# A nanobody against a glutaredoxin domain from Armatimonadota

The binder covered a surface where a helix and its adjoining loop lay beside several strands, mixing nonpolar side chains with charged ones. This surface belonged to a glutaredoxin domain-containing protein from Armatimonadota, and the sequence shown may be just one domain of it.

Target sequence: MKILVYSTDWCSDCVRSKRLLKREGLVFQEIDIEEVPHSEDEMKVLNGGSRKIPTILIESESGRDILIEPSDPDLKSALNRHRTNG

Starting nanobody: EVQLVESGGGLVQPGGSLRLSCAASGRSFSSNSMGWYRQAPGKGRELVAGISGVEGRTGYADSVKGRFTISRDNAKNTLYLQMNSLRPEDTAVYYCAFLSIYFGGGPFIPEIYWGQGTLVTVSS

Predicted structure:
Amino acid sequence: MKILVYSTDWCSDCVRSKRLLKREGLVFQEIDIEEVPHSEDEMKVLNGGSRKIPTILIESESGRDILIEPSDPDLKSALNRHRTNG
Amino acid sequence: EVQLVESGGGLVQPGGSLRLSCAASGRSFSSNSMGWYRQAPGKGRELVAGISGVEGRTGYADSVKGRFTISRDNAKNTLYLQMNSLRPEDTAVYYCAFLSIYFGGGPFIPEIYWGQGTLVTVSS
Repeated sequence: MKILVYSTDWCSDCVRSKRLLKREGLVFQEIDIEEVPHSEDEMKVLNGGSRKIPTILIESESGRDILIEPSDPDLKSALNRHRTNG
Repeated sequence: EVQLVESGGGLVQPGGSLRLSCAASGRSFSSNSMGWYRQAPGKGRELVAGISGVEGRTGYADSVKGRFTISRDNAKNTLYLQMNSLRPEDTAVYYCAFLSIYFGGGPFIPEIYWGQGTLVTVSS
């Protein structure tokens, strides 16, 4: 299971979601949309047009989930799907 | 690599309609997020509409909601933008965008690909 998080430093929802990932013992890649060139456009296209952070991509052999500003329960549910299916 | 070719632009009167197409080659669309951007003279490029991955979730800029519809045909590898009730402020070069995210043994490598653009002019 691989995880990508689009975020910024000032985003409290991003901090909350990253904290959950860390509590679950998961390693994740971060992209700061204010520092990394073109990454805001990447995130908007990934979201289907929304500039909402955090945007979290979860990918495993069982597939890909894209989460837009997820609640902690929704994020945990998605993580469990990727653990259970592969 | 991915190559994107936009078509369907042209001159149209206010209130008119156009349908833009973006044909892709090099990769299948089926699981990739895509979008339409536009750039008016002297302005920055802005997202107009997007369609996400396999879920097909769509989103629109406030300025085009209710007038524009994004869709795609995965069998034809083609993205569409139906533009209705066109206004002079919709005048711009419209660009197709394709997001590729490599998933392999290493880190994610997101790459956004742009088409050449198609000009839409809305004028009396």

All structures and effects on binding were computed with a model, and none was measured. Residues are numbered sequentially along each chain, without an antibody numbering scheme.

At the start, the nanobody's third binding loop, CDR3, spanned both helix and strands. Its Leu99, Pro110 and Ile112 met the helix, Phe108 lay across the strands, and Ile101 reached between them. Ser33 in CDR1 and the framework residues Tyr37 and Leu47 also touched the helix, while Arg57 and Gly59 in CDR2 reached target Ile68 and Gly48, respectively. Each new design was made from, and compared with, the best so far, called the working design. All replacements were in the binder.

## The helix and the loop beside it

With glutamine in place of Leu99 in CDR3, the first design was a far poorer predicted binder. Leucine had rested against Glu42, Val45 and Leu46 of the target helix, whereas the variant could not be placed reliably. Glutamine is similar in size but ends in a polar amide, which probably made a poor partner for the valine and leucine.

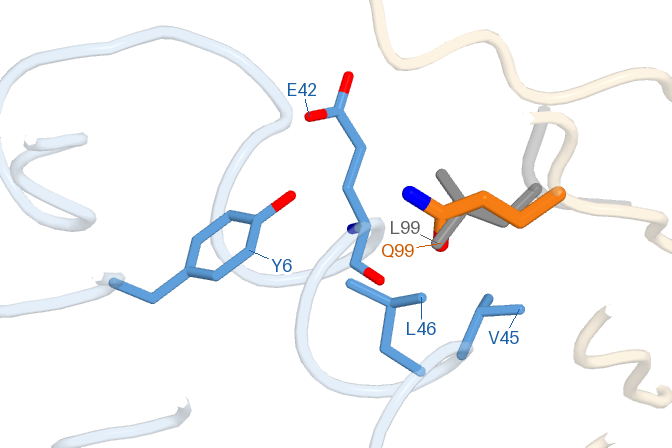
Glutamine in place of Leu99 near target Glu42, Val45 and Leu46, with the old side chain gray, the new one orange and target residues blue. These views use one predicted model apiece and draw its polar contacts as dashes; the description keeps to bonds found in a majority of the models.

The next design had threonine in place of Ser33, leucine in place of Ile51 and alanine in place of Pro107, and predicted affinity stayed about level. Threonine still lay against target Val45 and Leu46 but lacked serine's hydrogen bond to the Leu46 backbone. The other two positions had only grazed the target. Binder Tyr37, Gly59 and Gly106 also lost hydrogen bonds, perhaps offset by a new contact between binder Ser52 and target Leu46. The replacements were not kept.

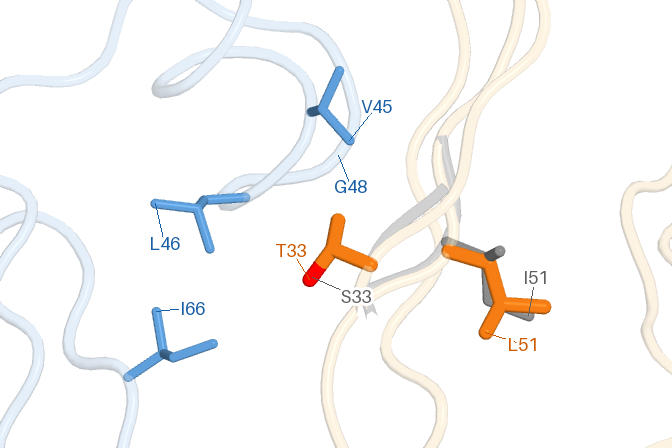
Threonine in place of Ser33 and leucine in place of Ile51, with target Val45, Leu46 and Gly48.

Tryptophan in place of Gly50, isoleucine in place of Leu99 and leucine in place of Ile101 together weakened the modelled interaction. Gly50 in CDR2 had brushed the target loop at Gly48 and Gly49, and Ile101 had bridged target Leu46 and Leu57. No dependable pose emerged. The large indole may have crowded the loop, or the altered branching in CDR3 may have spoiled the fit.

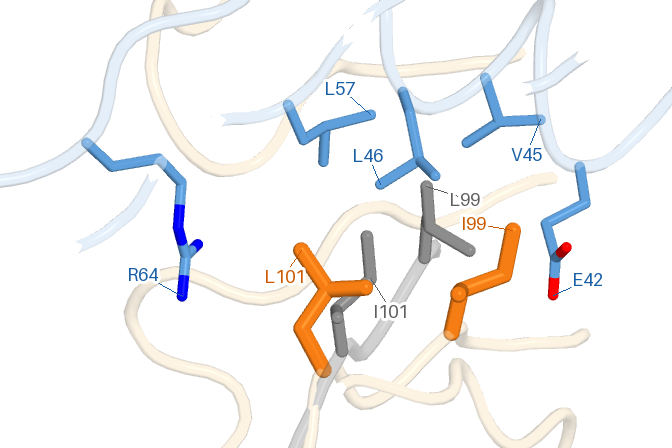
Isoleucine in place of Leu99 and leucine in place of Ile101, with target Val45, Leu46 and Leu57.

With glutamate in place of Gly50, arginine in place of Glu55 and valine in place of Ile112, predicted affinity fell sharply. Glu55 in CDR2 had only skimmed target Ile66, while Ile112 had leaned on target Asp41 and Glu42. The new arrangement was uncertain. A charged side chain forced against the target loop was one possible cause, though it could not be separated from the charge reversal or the shorter valine.

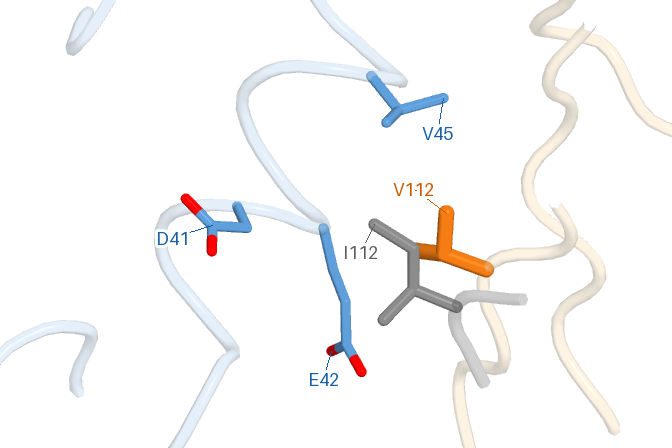
Valine in place of Ile112, with target Asp41, Glu42 and Val45.

## CDR3 between strands and helix

Lysine in place of Gly106, histidine in place of Phe108 and threonine in place of Ile112 made the modelled interface deteriorate greatly. The phenylalanine had contacted target Lys2, Ile3, Leu4, Gln29, Leu57 and Glu59, and the glycine backbone had hydrogen-bonded to Lys2. The variant had no trustworthy pose. A smaller, more polar ring plausibly suited the target leucines less well, and the new lysine may have been repelled by Lys2.

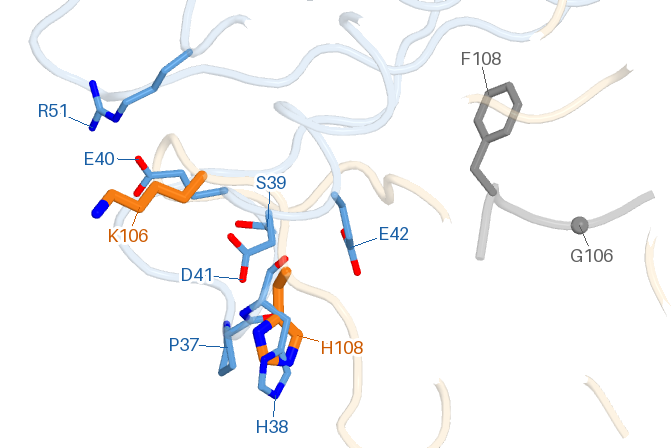
Histidine in place of Phe108 and lysine in place of Gly106, overlaid on the earlier pose, with target Pro37 through Glu42 and Arg51.

A design with phenylalanine in place of Leu99 and asparagine in place of Pro110 was a poorer predicted binder. Proline had sat against target Ile31 and Glu42, next to the stretch of helix covered by Leu99. The new contacts could not be established. Asparagine may have loosened the loop and removed nonpolar surface, while a flat aromatic ring may have fitted the helix less well than leucine.

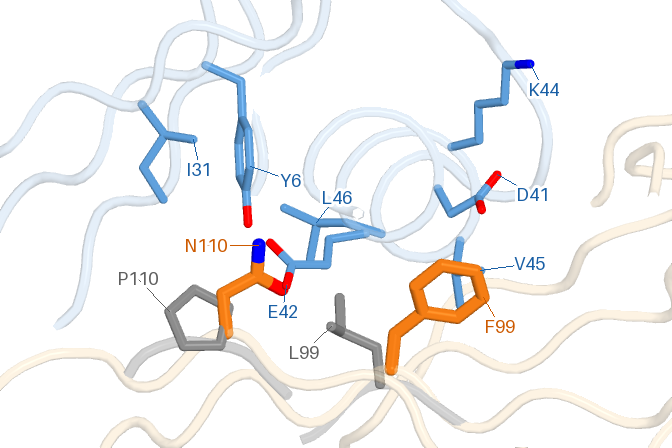
Phenylalanine in place of Leu99 and asparagine in place of Pro110, overlaid on the earlier pose, with target Ile31, Glu42, Val45 and Leu46.

Proline in place of Ser28, serine in place of Val54 and valine in place of Gly104 left the modelled interaction essentially unchanged. The first two positions, in CDR1 and CDR2, made no lasting contact before or after. Position 104 lost its backbone hydrogen bond to target Lys2, while binder Ser33 gained one to the backbone of target Val45, possibly an even trade. This design was set aside.

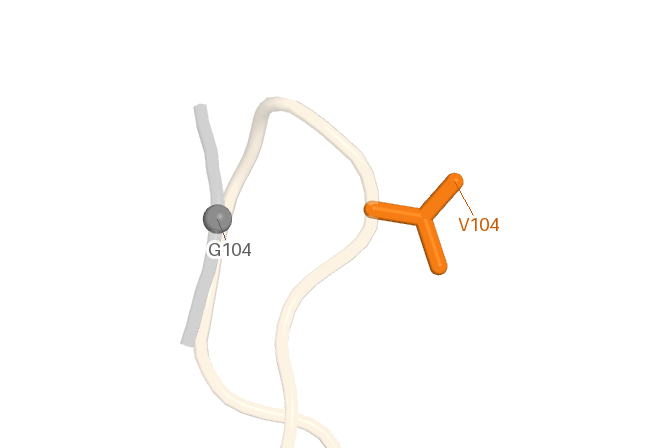
Valine in place of Gly104, with the old binder overlaid on the new pose and no target residue near enough to draw.

Tyrosine in place of Phe108, on its own, was expected to reduce affinity. It added only a hydroxyl to the ring that had lain over target Leu4 and Leu57, yet the binder could no longer be positioned with confidence. The site probably offered that hydroxyl too little room or no good hydrogen-bond partner.

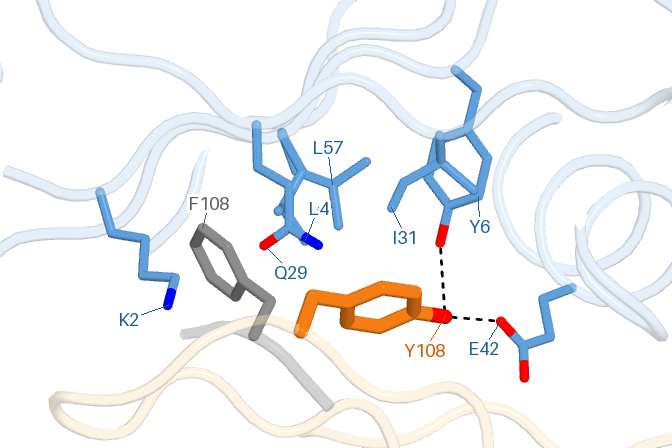
Tyrosine in place of Phe108, with target Leu4, Tyr6, Gln29, Ile31 and Leu57.

When tyrosine in place of Phe108 came with tyrosine in place of Ser31 and valine in place of Ile112, predicted affinity again fell. Ser31 in CDR1 had made only glancing contact with target Arg64, and the variant's pose was unresolved. The hydroxyl at position 108 could have accounted for the loss, so little could be inferred about its companions.

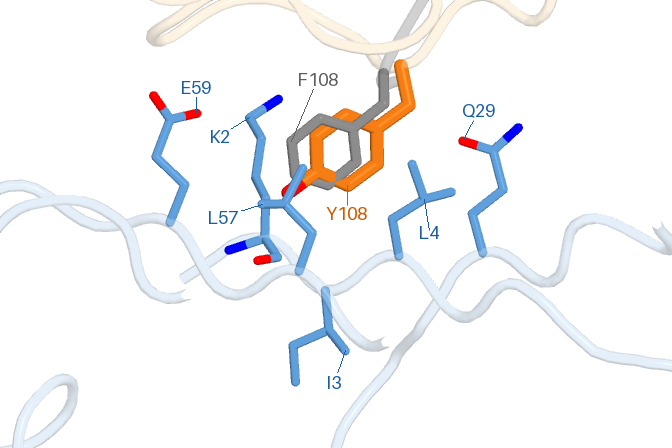
Tyrosine in place of Phe108, with target Lys2, Leu4, Gln29, Leu57 and Glu59.

With leucine in place of Phe103 and tyrosine in place of Glu111, both in CDR3, the modelled interface improved. Leucine met target Lys2 and Glu59 as phenylalanine had, and position 111 still only brushed target Glu42. Removing a negative charge near that glutamate may have helped, although neither replacement was tested alone. Elsewhere, binder Ser33 gained a hydrogen bond to the backbone of target Val45, and binder Glu55 came near the like charge of target Asp65. This became the working design.

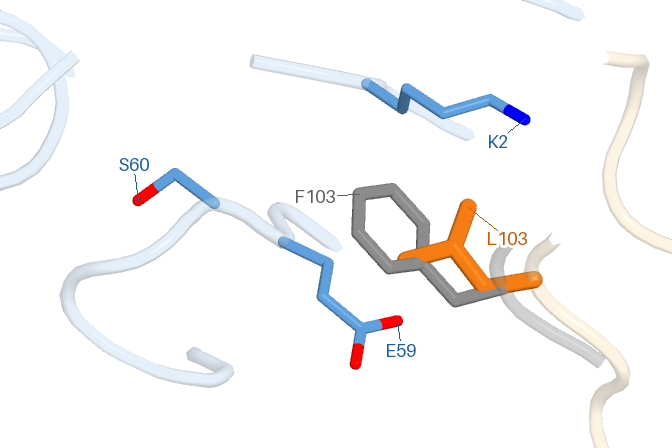
Leucine in place of Phe103, with target Lys2, Glu59 and Ser60.

## CDR2 and the rim of the site

Aspartate in place of Ser52 in CDR2 gave a better predicted binder. Both side chains rested against target Asn47, so the contact changes lay elsewhere. The backbone of binder Ser31 gained a hydrogen bond to target Arg64, and binder Arg57 gained one to the backbone of target Ile66, while binder Ser33 lost its bond to target Val45. Aspartate may have settled the neighbouring loops against the target, and it was carried forward.

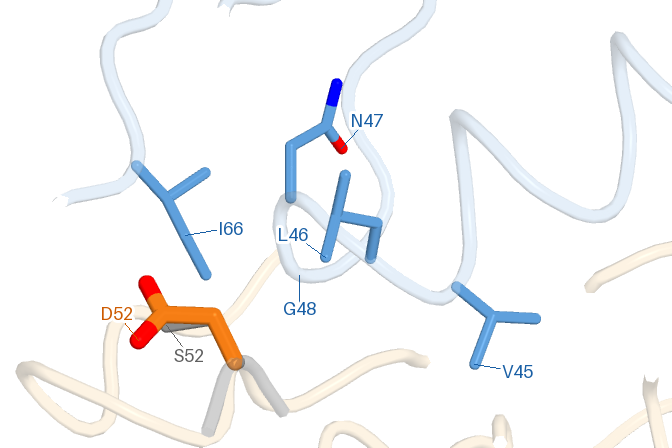
Aspartate in place of Ser52, with target Leu46, Asn47, Gly48 and Ile66.

The modelled interaction got weaker or stronger according to more than local fit in many proteins, since loop flexibility and charge also count. Here, glycine in place of Val54 and aspartate in place of Ile112 lowered predicted affinity. Val54 had by now come to lie on target Arg64 and Ile66, and Ile112 on target Asp41 and Glu42. Neither new residue held a steady contact, and the binder adopted a different pose. Glycine removed a nonpolar side chain, and aspartate was plausibly repelled by the acidic helix.

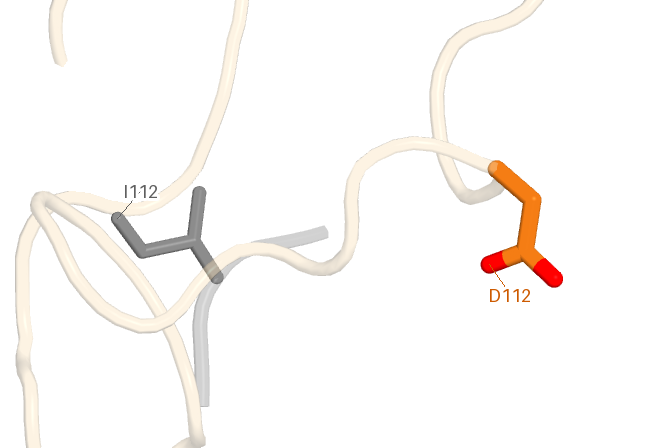
Aspartate in place of Ile112, with the old binder overlaid on the new pose and no target residue near enough to draw.

Tyrosine in place of Ser31, isoleucine in place of Asp52 and tryptophan in place of Gly106 produced a much poorer predicted binder. The backbones of Ser31 and Gly106 had hydrogen-bonded to target Arg64 and Lys2, respectively, and Asp52 had touched target Asn47. No reliable pose was found. Bulkier, less polar residues may have been hard to accommodate where the loops ran close to the target.

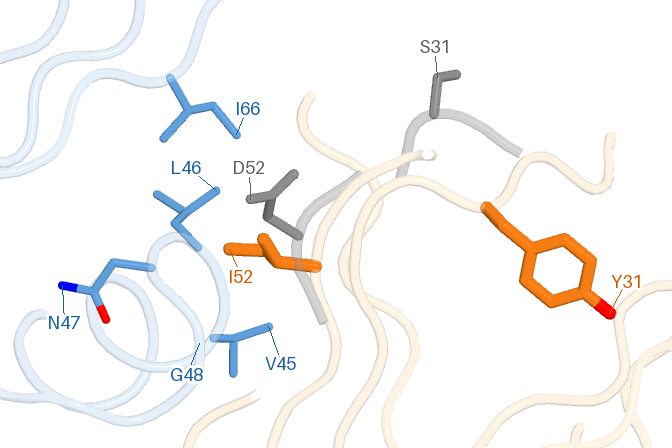
Isoleucine in place of Asp52 and tyrosine in place of Ser31, with target Leu46, Asn47 and Ile66.

With arginine in place of Tyr102, tryptophan in place of Leu103 and glutamine in place of Pro107, all in CDR3, predicted affinity rose greatly. Leucine had most recently touched target Glu59, whereas tryptophan lay against target Lys2, and an indole makes a good partner for lysine's long, positively charged side chain. Position 102 remained without a steady contact, and position 107 still just skimmed target Gln29.

Binder Ile101 and Phe108 picked up packing with target Leu46 and Gln29, respectively, while binder Ser31 and Gly106 lost their backbone hydrogen bonds. The loop may have seated better as a whole, though no single replacement could be credited. All three entered the working design.

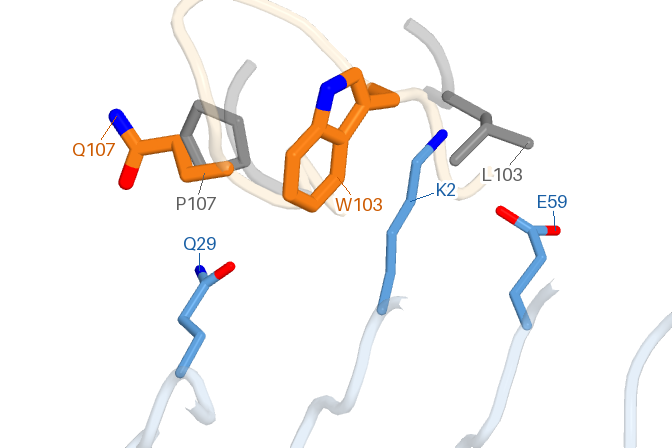
Tryptophan in place of Leu103 and glutamine in place of Pro107, with target Lys2, Gln29 and Glu59.

## The leucine-rich patch

Glycine in place of Ile101 made the modelled interaction far weaker. Isoleucine had linked target Leu46 on the helix with Leu57 on a strand, and without it the binder found no convincing placement. Removing the side chain probably left this nonpolar patch uncovered and made CDR3 more flexible.

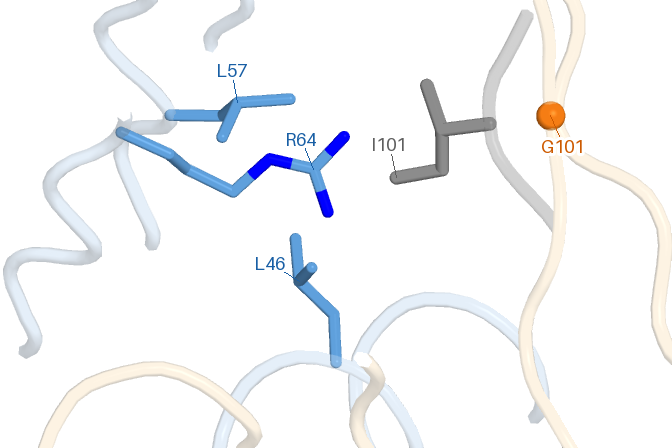
Glycine in place of Ile101, with target Leu46, Leu57 and Arg64.

Tryptophan in place of Ile101, paired with isoleucine in place of Phe108, was expected to reduce affinity severely. Tryptophan still covered target Leu46 and Leu57 and also reached Arg64. Isoleucine kept the backbone hydrogen bond to target Gln29 but packed only against Lys2. Losing the ring's broad coverage of the strands seemed a likely cause, though extra bulk at position 101 may have contributed.

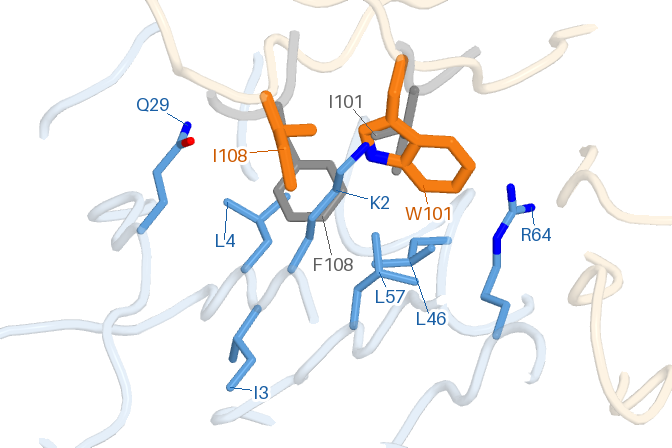
Isoleucine in place of Phe108 and tryptophan in place of Ile101, with target Lys2, Leu4, Leu46 and Leu57.

With tryptophan in place of Phe108, the modelled interface deteriorated. The indole retained all of phenylalanine's partners and added a hydrogen bond to the backbone of target Ile3, while the backbone of binder Ile101 bonded to target Arg64. These contacts did not explain the loss. As with tyrosine, a larger ring bearing a polar group may have fitted less comfortably.

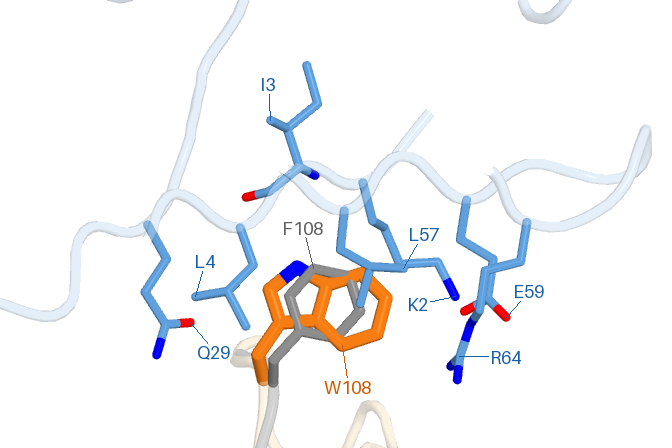
Tryptophan in place of Phe108, with target Ile3, Leu4, Gln29 and Leu57.

Proline in place of Gly50, tryptophan in place of Asp52 and tyrosine in place of Leu99 sent predicted affinity steeply down. Proline pressed on target Gly48, and tryptophan spread over Leu46, Asn47 and Gly48. Tyrosine kept leucine's helix contacts and hydrogen-bonded to target Tyr6. However, binder Tyr37 lost its hydrogen bond to target Asp41, and binder Leu47 and Val54 parted from target Gly49 and Arg64, respectively. The added bulk may have levered the surrounding interface apart.

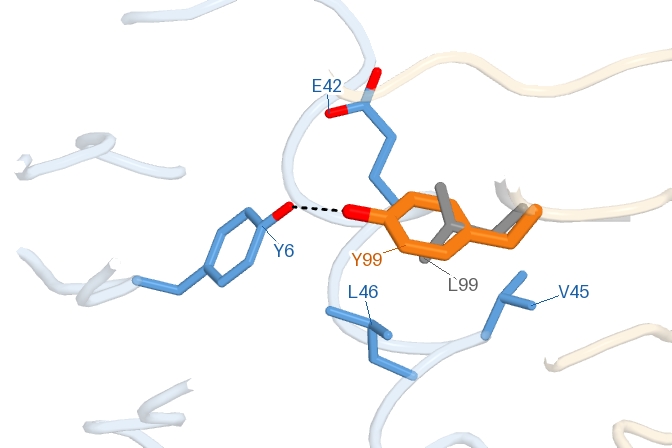
Tyrosine in place of Leu99, with target Tyr6, Glu42, Val45 and Leu46.

Glycine in place of Ser33 in CDR1 made no appreciable difference to predicted affinity. Serine had touched target Val45 and Leu46 and hydrogen-bonded to the Leu46 backbone, whereas glycine merely grazed Val45. Those contacts were perhaps worth little, or were offset by a restored backbone hydrogen bond from binder Ser31 to target Arg64. Serine was retained.

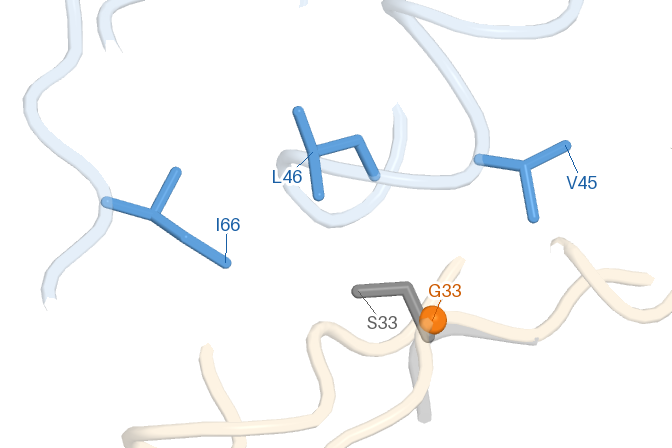
Glycine in place of Ser33, with target Val45, Leu46 and Ile66.

## The whole interface

The best design overall carried Asp52, Arg102, Trp103, Gln107 and Tyr111. It was a far better predicted binder than the starting nanobody, and its interface was modelled with confidence.

Final nanobody: EVQLVESGGGLVQPGGSLRLSCAASGRSFSSNSMGWYRQAPGKGRELVAGIDGVEGRTGYADSVKGRFTISRDNAKNTLYLQMNSLRPEDTAVYYCAFLSIRWGGGQFIPYIYWGQGTLVTVSS

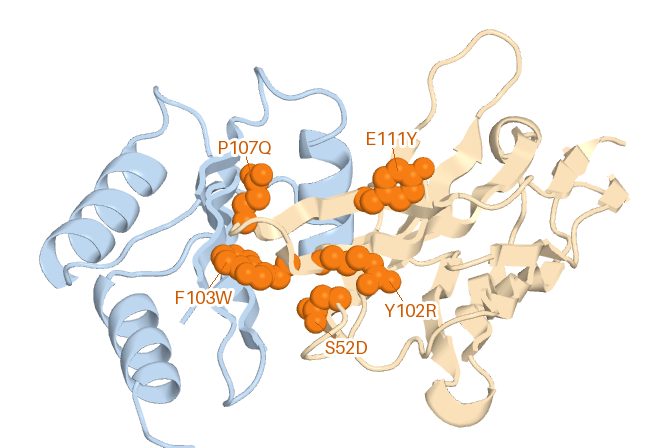
The final complex, with the target pale blue, the binder pale orange and side chains that differ from the start as orange spheres.

The predictions favored a closely fitted nonpolar centre in CDR3: leucine at 99 against target Val45 and Leu46, isoleucine at 101 between target Leu46 and Leu57, and phenylalanine at 108 across the strands. Binder Pro110, Ile112 and Tyr37 completed the contact with the helix. Gains came around this centre, from aspartate at 52 and from the combinations that brought tyrosine to 111 and tryptophan to 103 beside target Lys2.

The predictions disfavored a polar amide at binder position 99, loss of the side chain at 101, and every alternative tried at 108. Designs that added a side chain at 50 or an acid at 112 also fared poorly, although always alongside other replacements. For this target, the predictions favored preserving the shape of the central side chains over enlarging them to gain another hydrogen bond.